How do you grip a surface that mixes greasy patches with charged side chains? A binder has to cover the first without stranding the second. That was the problem posed by this site on putative 2'-deoxynucleoside 5'-phosphate N-hydrolase 1, and our starting point was a helical minibinder of 67 residues. Every structure and every change in binding you will see was computed, and nothing was measured at the bench.

Here is the target: MKIYFCGSIRGGRQDADLYMRIINQLKAYGEVLTEHVGYISLEETEKIPDKTIHDRDVEWLEKSDVVVAEVTQPSLGVGYEIGRAVAMNKRILCLYRPTTGKSLSAMIRGAQNGSNIEVKNYEEADVPEILKTFFGS

And here is the starting binder: QRPRSPEERELYRRLFRRLLRLMKEVYGEEMGYIFAYMLRKDTDDVEVLRRVLADWEEEAARRRAAQ

This is the structural model for those sequences.
């Protein structure tokens, strides 16, 4: 199973800490596709053209079986990735932390359809059971 | 919305390289790259990079002091 993880760390280190722990748990359910998997040189990341970033991102989305998106930190990029994944009929789990006080866009919350896209309110302690349920169904 | 000047682009690159090094120091090579790439695709705003960089400098300093 190929899992695409997306989220935004523009809010700071605490989100990155959380994402690392989620990604490590996802590895029990499949191969986590991240941009680094296809990248030869880590030191050249800032030089990559925007078109290359976009096209590679879309390619990894297309190859994925499922998408897991942490949507608490507002991000146009994450929203775009979710929109593309919906159009591709991917199975999508969106994870939202209401206790942060950040709002969630109606474009994301309203995308829930009882089928292939779910939006879960969560705290970190819930992640093991949320993932077990999502990947067990 | 104003276009970025050559000076702003160069500042962005300097901040980003420093951030990548700190992310690798804090989380190791693999996770450091993942997070740097996440940020690269999310924003080109220099003020966001400054704020994120300060947060990661504080964490790196804390880890060095604990050794």

Each step mutated the parent sequence, meaning the best binder up to that point, and was compared with it.

We began with E30R and Y37W, in the binder's second helix. E30 had grazed target K27 and H36, while Y37 lay against target E35 and I53. In predicted binding, the pair was neither a gain nor a loss, so the parent stayed. R30 hydrogen-bonded to the backbone of target E35, and W37 covered target V37, I40, I48 and I53. Contacts lost elsewhere may have offset these gains.

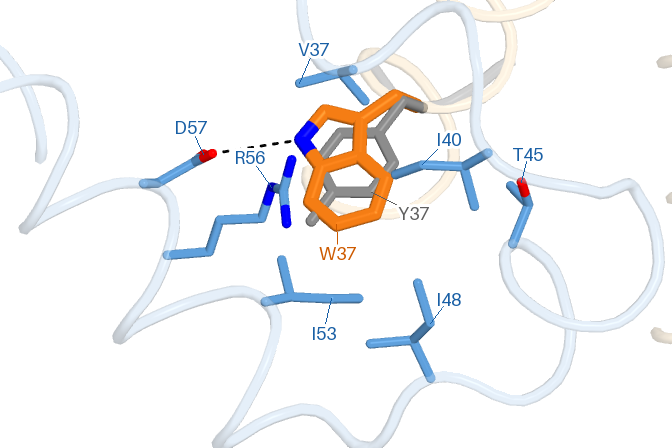
Y37W near target V37, I40, I48 and I53, with the old side chain gray, the new one orange and target residues blue. Each close-up shows one of several predicted models, with close polar atoms joined by dashes; the text goes by what most predictions agree on, which may be fewer bonds.

Next came L39I, in the same helix, where leucine had rested on target I9 and R10. Introducing it increased the predicted affinity, and this became the parent sequence. Isoleucine kept the same partners, but the binder's first helix gained contacts with target L42, E43 and T45. Perhaps the branched side chain subtly reseated the binder.

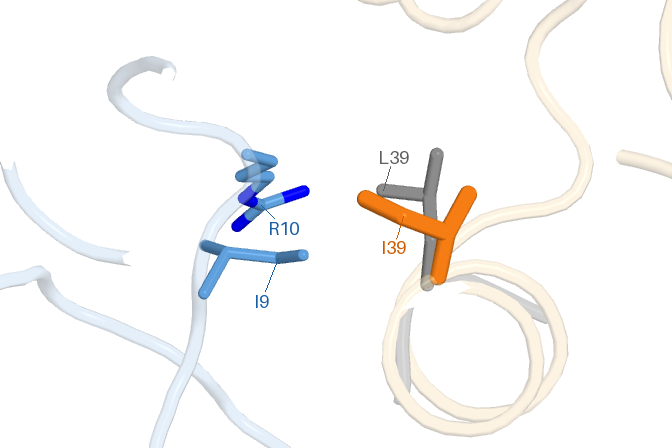
L39I beside target I9 and R10.

Then A36E replaced a second-helix alanine that just brushed target L42. The model said this greatly weakened the interface, and we kept the parent. No reliable pose emerged, so I can only infer that a larger, charged group fitted badly beside that leucine.

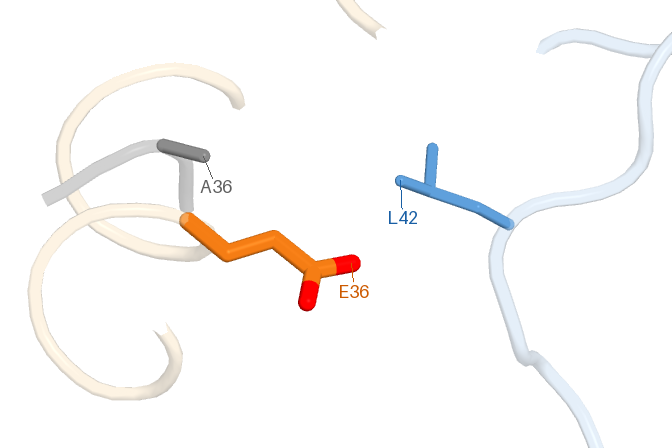
A36E beside target L42.

Y37E changed a tyrosine that now packed against target L42, I53 and D57 and hydrogen-bonded to D57. The modelled interface was plausibly less stable, and the mutation was dropped. Glutamate gave up the ring's packing and sat near target E35, where like charges probably repelled.

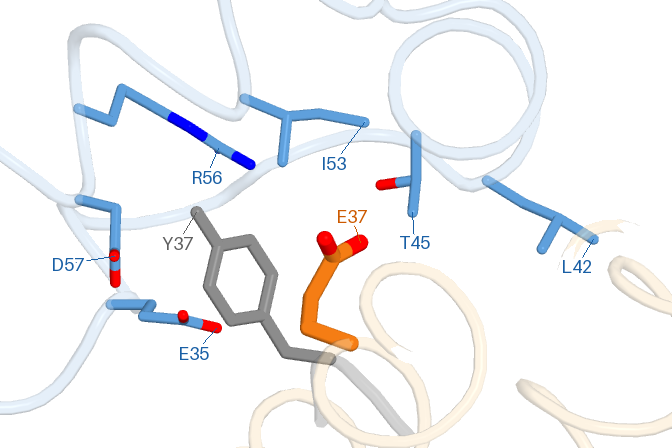
Y37E among target E35, L42, I53 and D57.

The following step paired R40S with V52E. In the second helix, R40 had engaged target T45, I48 and I53 and formed a salt bridge with target D50; in the third, V52 leaned on target R10. So here's the deal with this variant: it was predicted to bind worse, and was set aside. S40 scarcely reached target I53, while E52 still lay on R10. Losing the arginine's network was a likely cost, though neither mutation was tested alone.

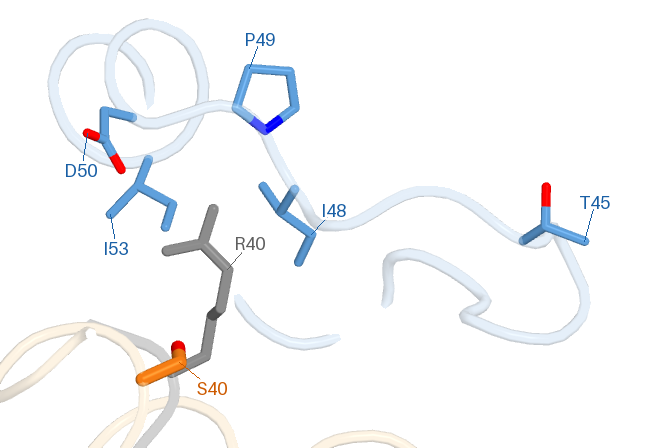
R40S near target T45, I48, D50 and I53.

Now consider I34Y with W56F. The second helix's I34 had touched target T34, and the third helix's W56 had covered target I9, G12, R13 and A16. For predicted binding this was an improvement, and both mutations were carried forward. Y34 added a hydrogen bond to the backbone of target F5, while F56 retained only R13. The new bond may have outweighed the lost packing, but the credit belongs to the pair.

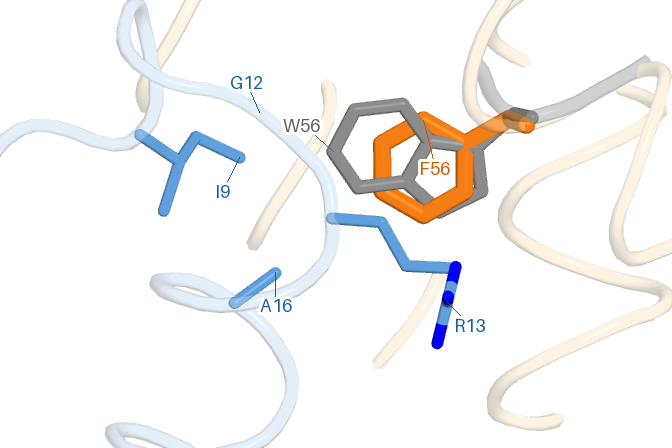
W56F against target I9, G12, R13 and A16.

M38T came together with F56W. M38, in the second helix, had packed against target G7 and Y19, and F56 against target R13. Introducing them decreased the computed affinity, so the parent stood. Tryptophan recovered its former contacts, but T38 hardly touched target I9. Threonine was probably too short to replace methionine, although the tryptophan could also have contributed.

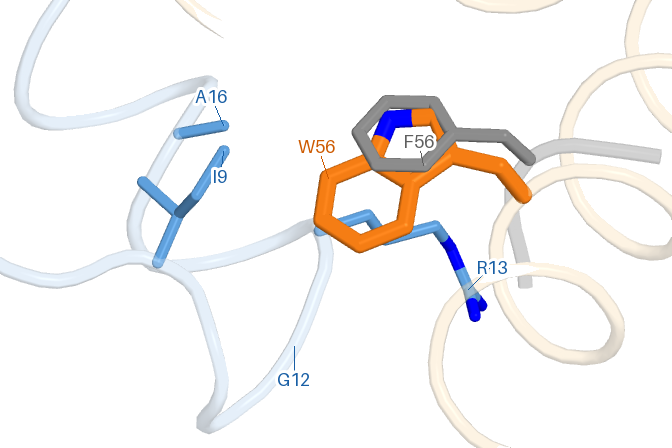
F56W against target I9, G12, R13 and A16.

T43E altered a binder loop residue that had made only glancing contact with target R10. According to the model it weakened the interface, and it was not kept. Yet E43 formed a salt bridge with R10, so the contacts don't explain the result. An exposed ion pair does not always repay the cost of displacing water.

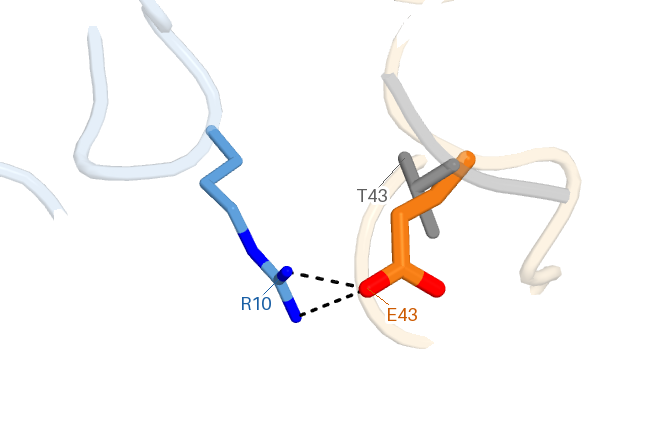
T43E beside target R10.

Then we had R17K and Y37P. In the first helix, R17 had hydrogen-bonded to the backbone of target E43 and paired with target E44; Y37 still held target L42, I53 and D57. The predicted interface was plausibly less stable, and both were discarded. K17 merely packed on target E43, and P37 on target E35. Besides removing the ring, proline may have strained the helix, though the lysine's share is unknown.

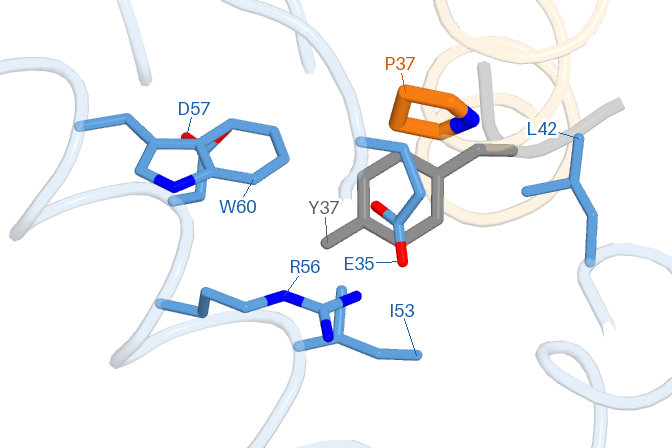
Y37P among target E35, L42, I53 and D57.

D55E lengthened a third-helix aspartate that had rested on target R13 and hydrogen-bonded to its backbone. This variant was expected to bind about the same, and the parent remained. E55 kept the bond and packed on target G12 instead, apparently an even trade.

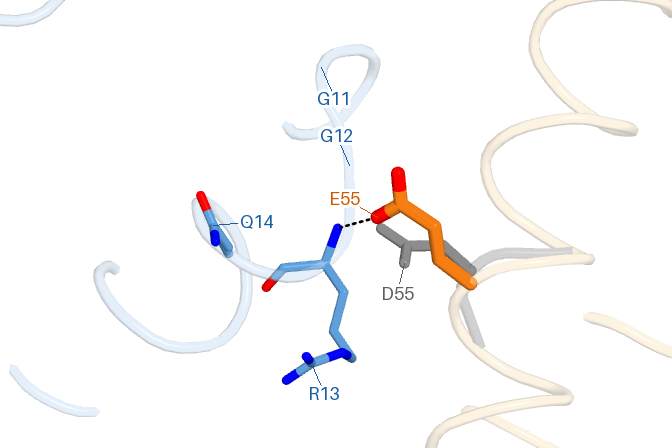
D55E along target G11, G12, R13 and Q14.

M38E with D55W changed the methionine on target G7 and Y19, and that same aspartate on target R13. In terms of predicted binding, this was a large step backward, and neither was retained. E38 only grazed target G7, while W55 lay over target R10, G11 and G12 without the backbone bond. A charge in a nonpolar seat, a bulky ring against the loop, or both could have been responsible.

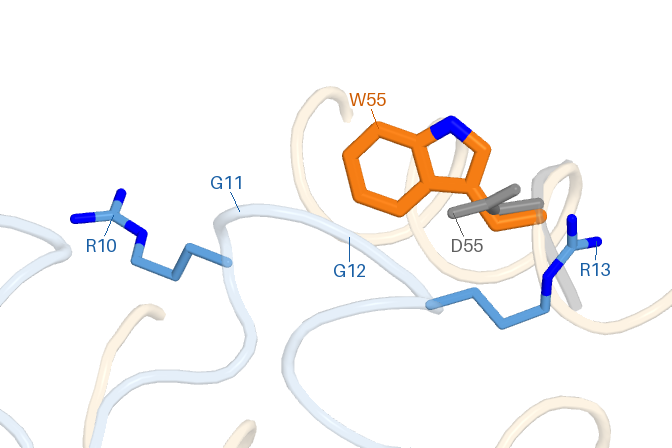
D55W along target R10, G11, G12 and R13.

R9Q, in the first helix, replaced an arginine in marginal contact with target E46. It left the predicted affinity essentially unchanged and was not adopted. Glutamine found no lasting partner, suggesting that this position contributed little.

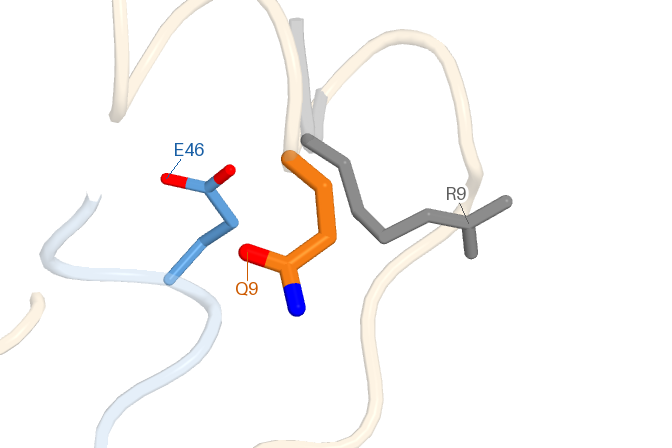
R9Q near target E46.

Y27W enlarged a first-helix tyrosine that had packed on target A16 and D17 and hydrogen-bonded to D17. The model said the interface weakened, so tyrosine stayed. Tryptophan preserved those contacts and added target R13 and M20, which leaves the loss unexplained. Touching more residues need not mean fitting better.

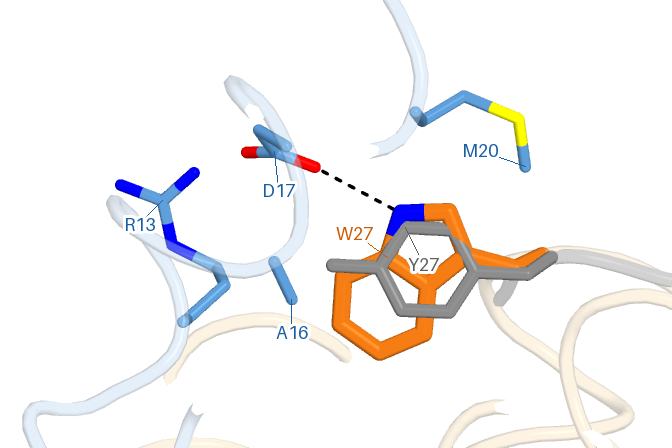
Y27W against target R13, A16, D17 and M20.

D42N removed a charge at the end of the second helix. D42 had hydrogen-bonded to target S8 and S75, and held target R10 through both a backbone bond and a salt bridge. The computed interface was plausibly less stable, and we kept the aspartate. Asparagine retained S75 and the backbone bond but lost S8 and the salt bridge. With the shape so similar, the carboxylate itself probably mattered.

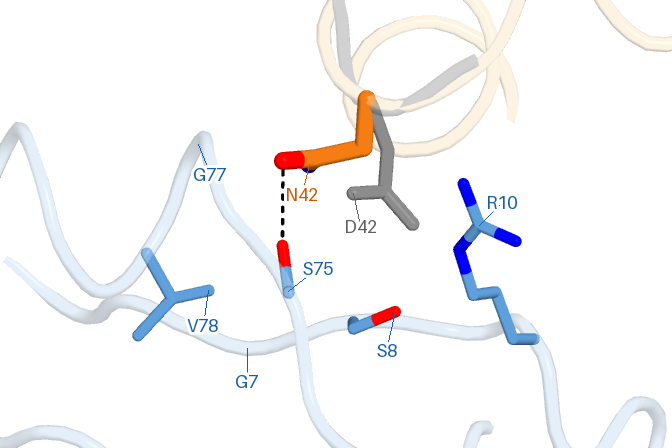
D42N among target G7, S8, R10 and S75.

D55S returned to the aspartate lying on target R13 and bonded to its backbone. This variant was predicted to bind better, and it became the parent sequence. Serine kept the bond and packed on target G12, while binder Y37 gained target I40. Glutamate had made the same local contacts without benefit, so serine's small size or lack of charge may have been the difference.

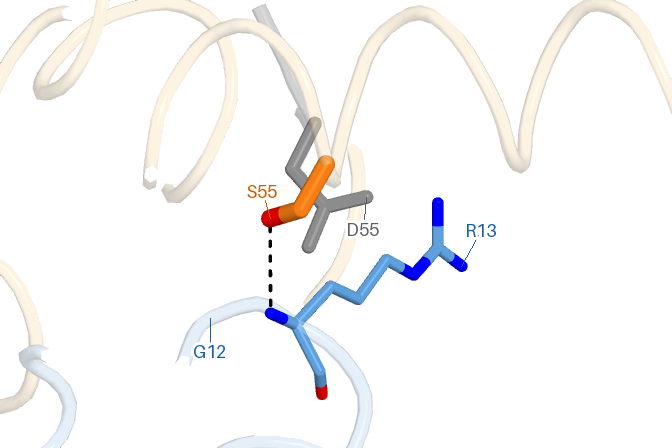
D55S beside target G12 and R13.

V52F put a ring where the third helix's valine had leaned on target R10. For modelled binding it was a step backward, and valine stayed. F52 packed on target I9 and G12 instead, while binder V26, Y27 and F35 each lost contact with part of the target. The extra bulk may have nudged the binder out of position.

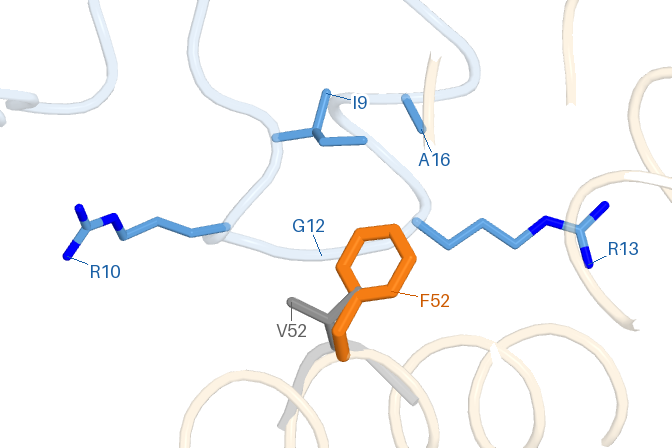
V52F near target I9, R10 and G12.

R51G removed a third-helix side chain with no persistent target partner. Predicted affinity was about the same, and the parent stood. Glycine made no steady contact either, consistent with a position outside the interface.

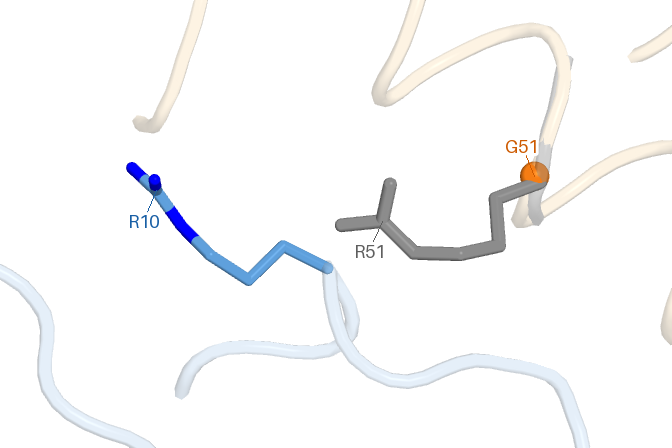
R51G near target R10.

Y27D and Y34I were introduced together. Y27 had covered target A16, D17 and M20 and hydrogen-bonded to D17; Y34 had touched target T34 and bonded to the backbone of target F5. The model said the interface was much weaker, so neither survived. There was no dependable pose to inspect. Earlier parents had tolerated I34, so I suspect the aspartate facing target D17, but this step did not isolate it.

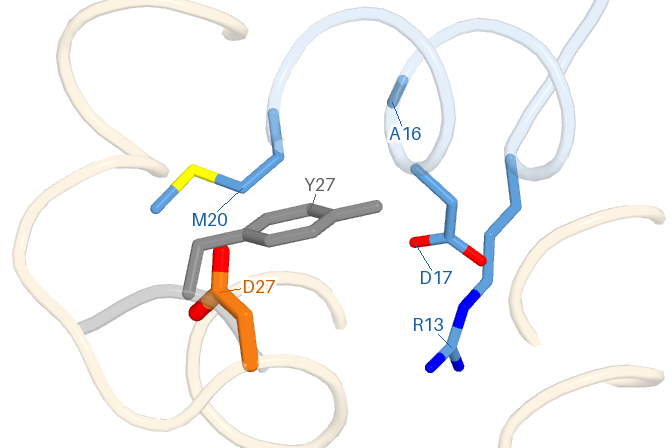
Y27D laid onto the earlier design's pose, near target R13, A16, D17 and M20.

R17H changed the first-helix arginine that packed on target E43 and hydrogen-bonded to its backbone. The predicted interface was plausibly as stable as before, and the parent was retained. Histidine barely reached E43, suggesting that the arginine's contacts were dispensable.

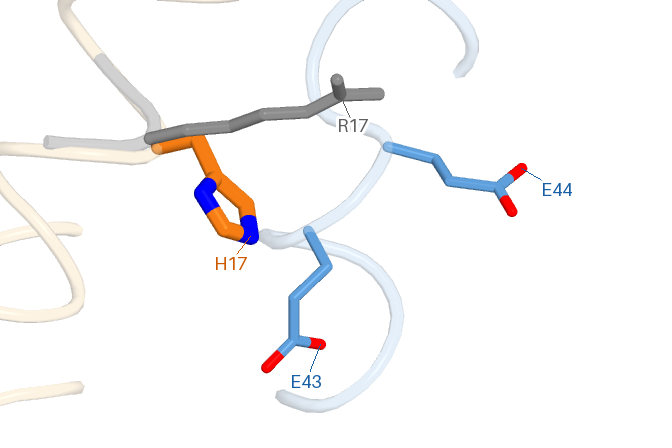
R17H near target E43 and E44.

The best design overall therefore carried I34Y, L39I, D55S and W56F. It was predicted to bind far better than the starting binder, with a confidently modelled interface.

Here is its sequence: QRPRSPEERELYRRLFRRLLRLMKEVYGEEMGYYFAYMIRKDTDDVEVLRRVLASFEEEAARRRAAQ

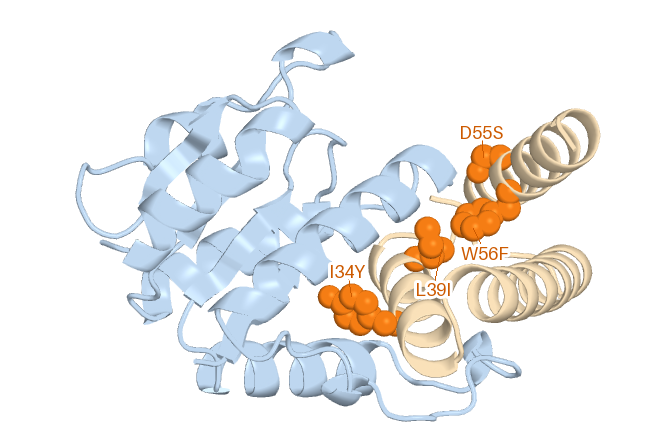
The final complex, with the target pale blue, the binder pale orange and side chains that differ from the start as orange spheres.

So what does this target want? The predictions favor a binder whose second helix carries the interface. That means an aromatic residue at 37 against target L42 and I53, a long nonpolar side chain at 38 by target G7 and Y19, and isoleucine at 39 on target I9. Alongside these, they favor arginine at 40 reaching target D50, and aspartate at 42 among target S8, R10 and S75. Binder F35 and K41 also made extensive contacts but were never varied.

Around that core, the predictions favor tyrosine at 27, tyrosine at 34 paired with phenylalanine at 56, and compact residues along the target's R10 to R13 stretch, namely valine at 52 and serine at 55. Binder positions 9, 17 and 51 tolerated the changes tried. The things to avoid are glutamate at 36, 37 or 43, bigger rings at 27 or added bulk at 52, and probably acids at 27 or 38. In these models, an extra contact was no guarantee of a better fit.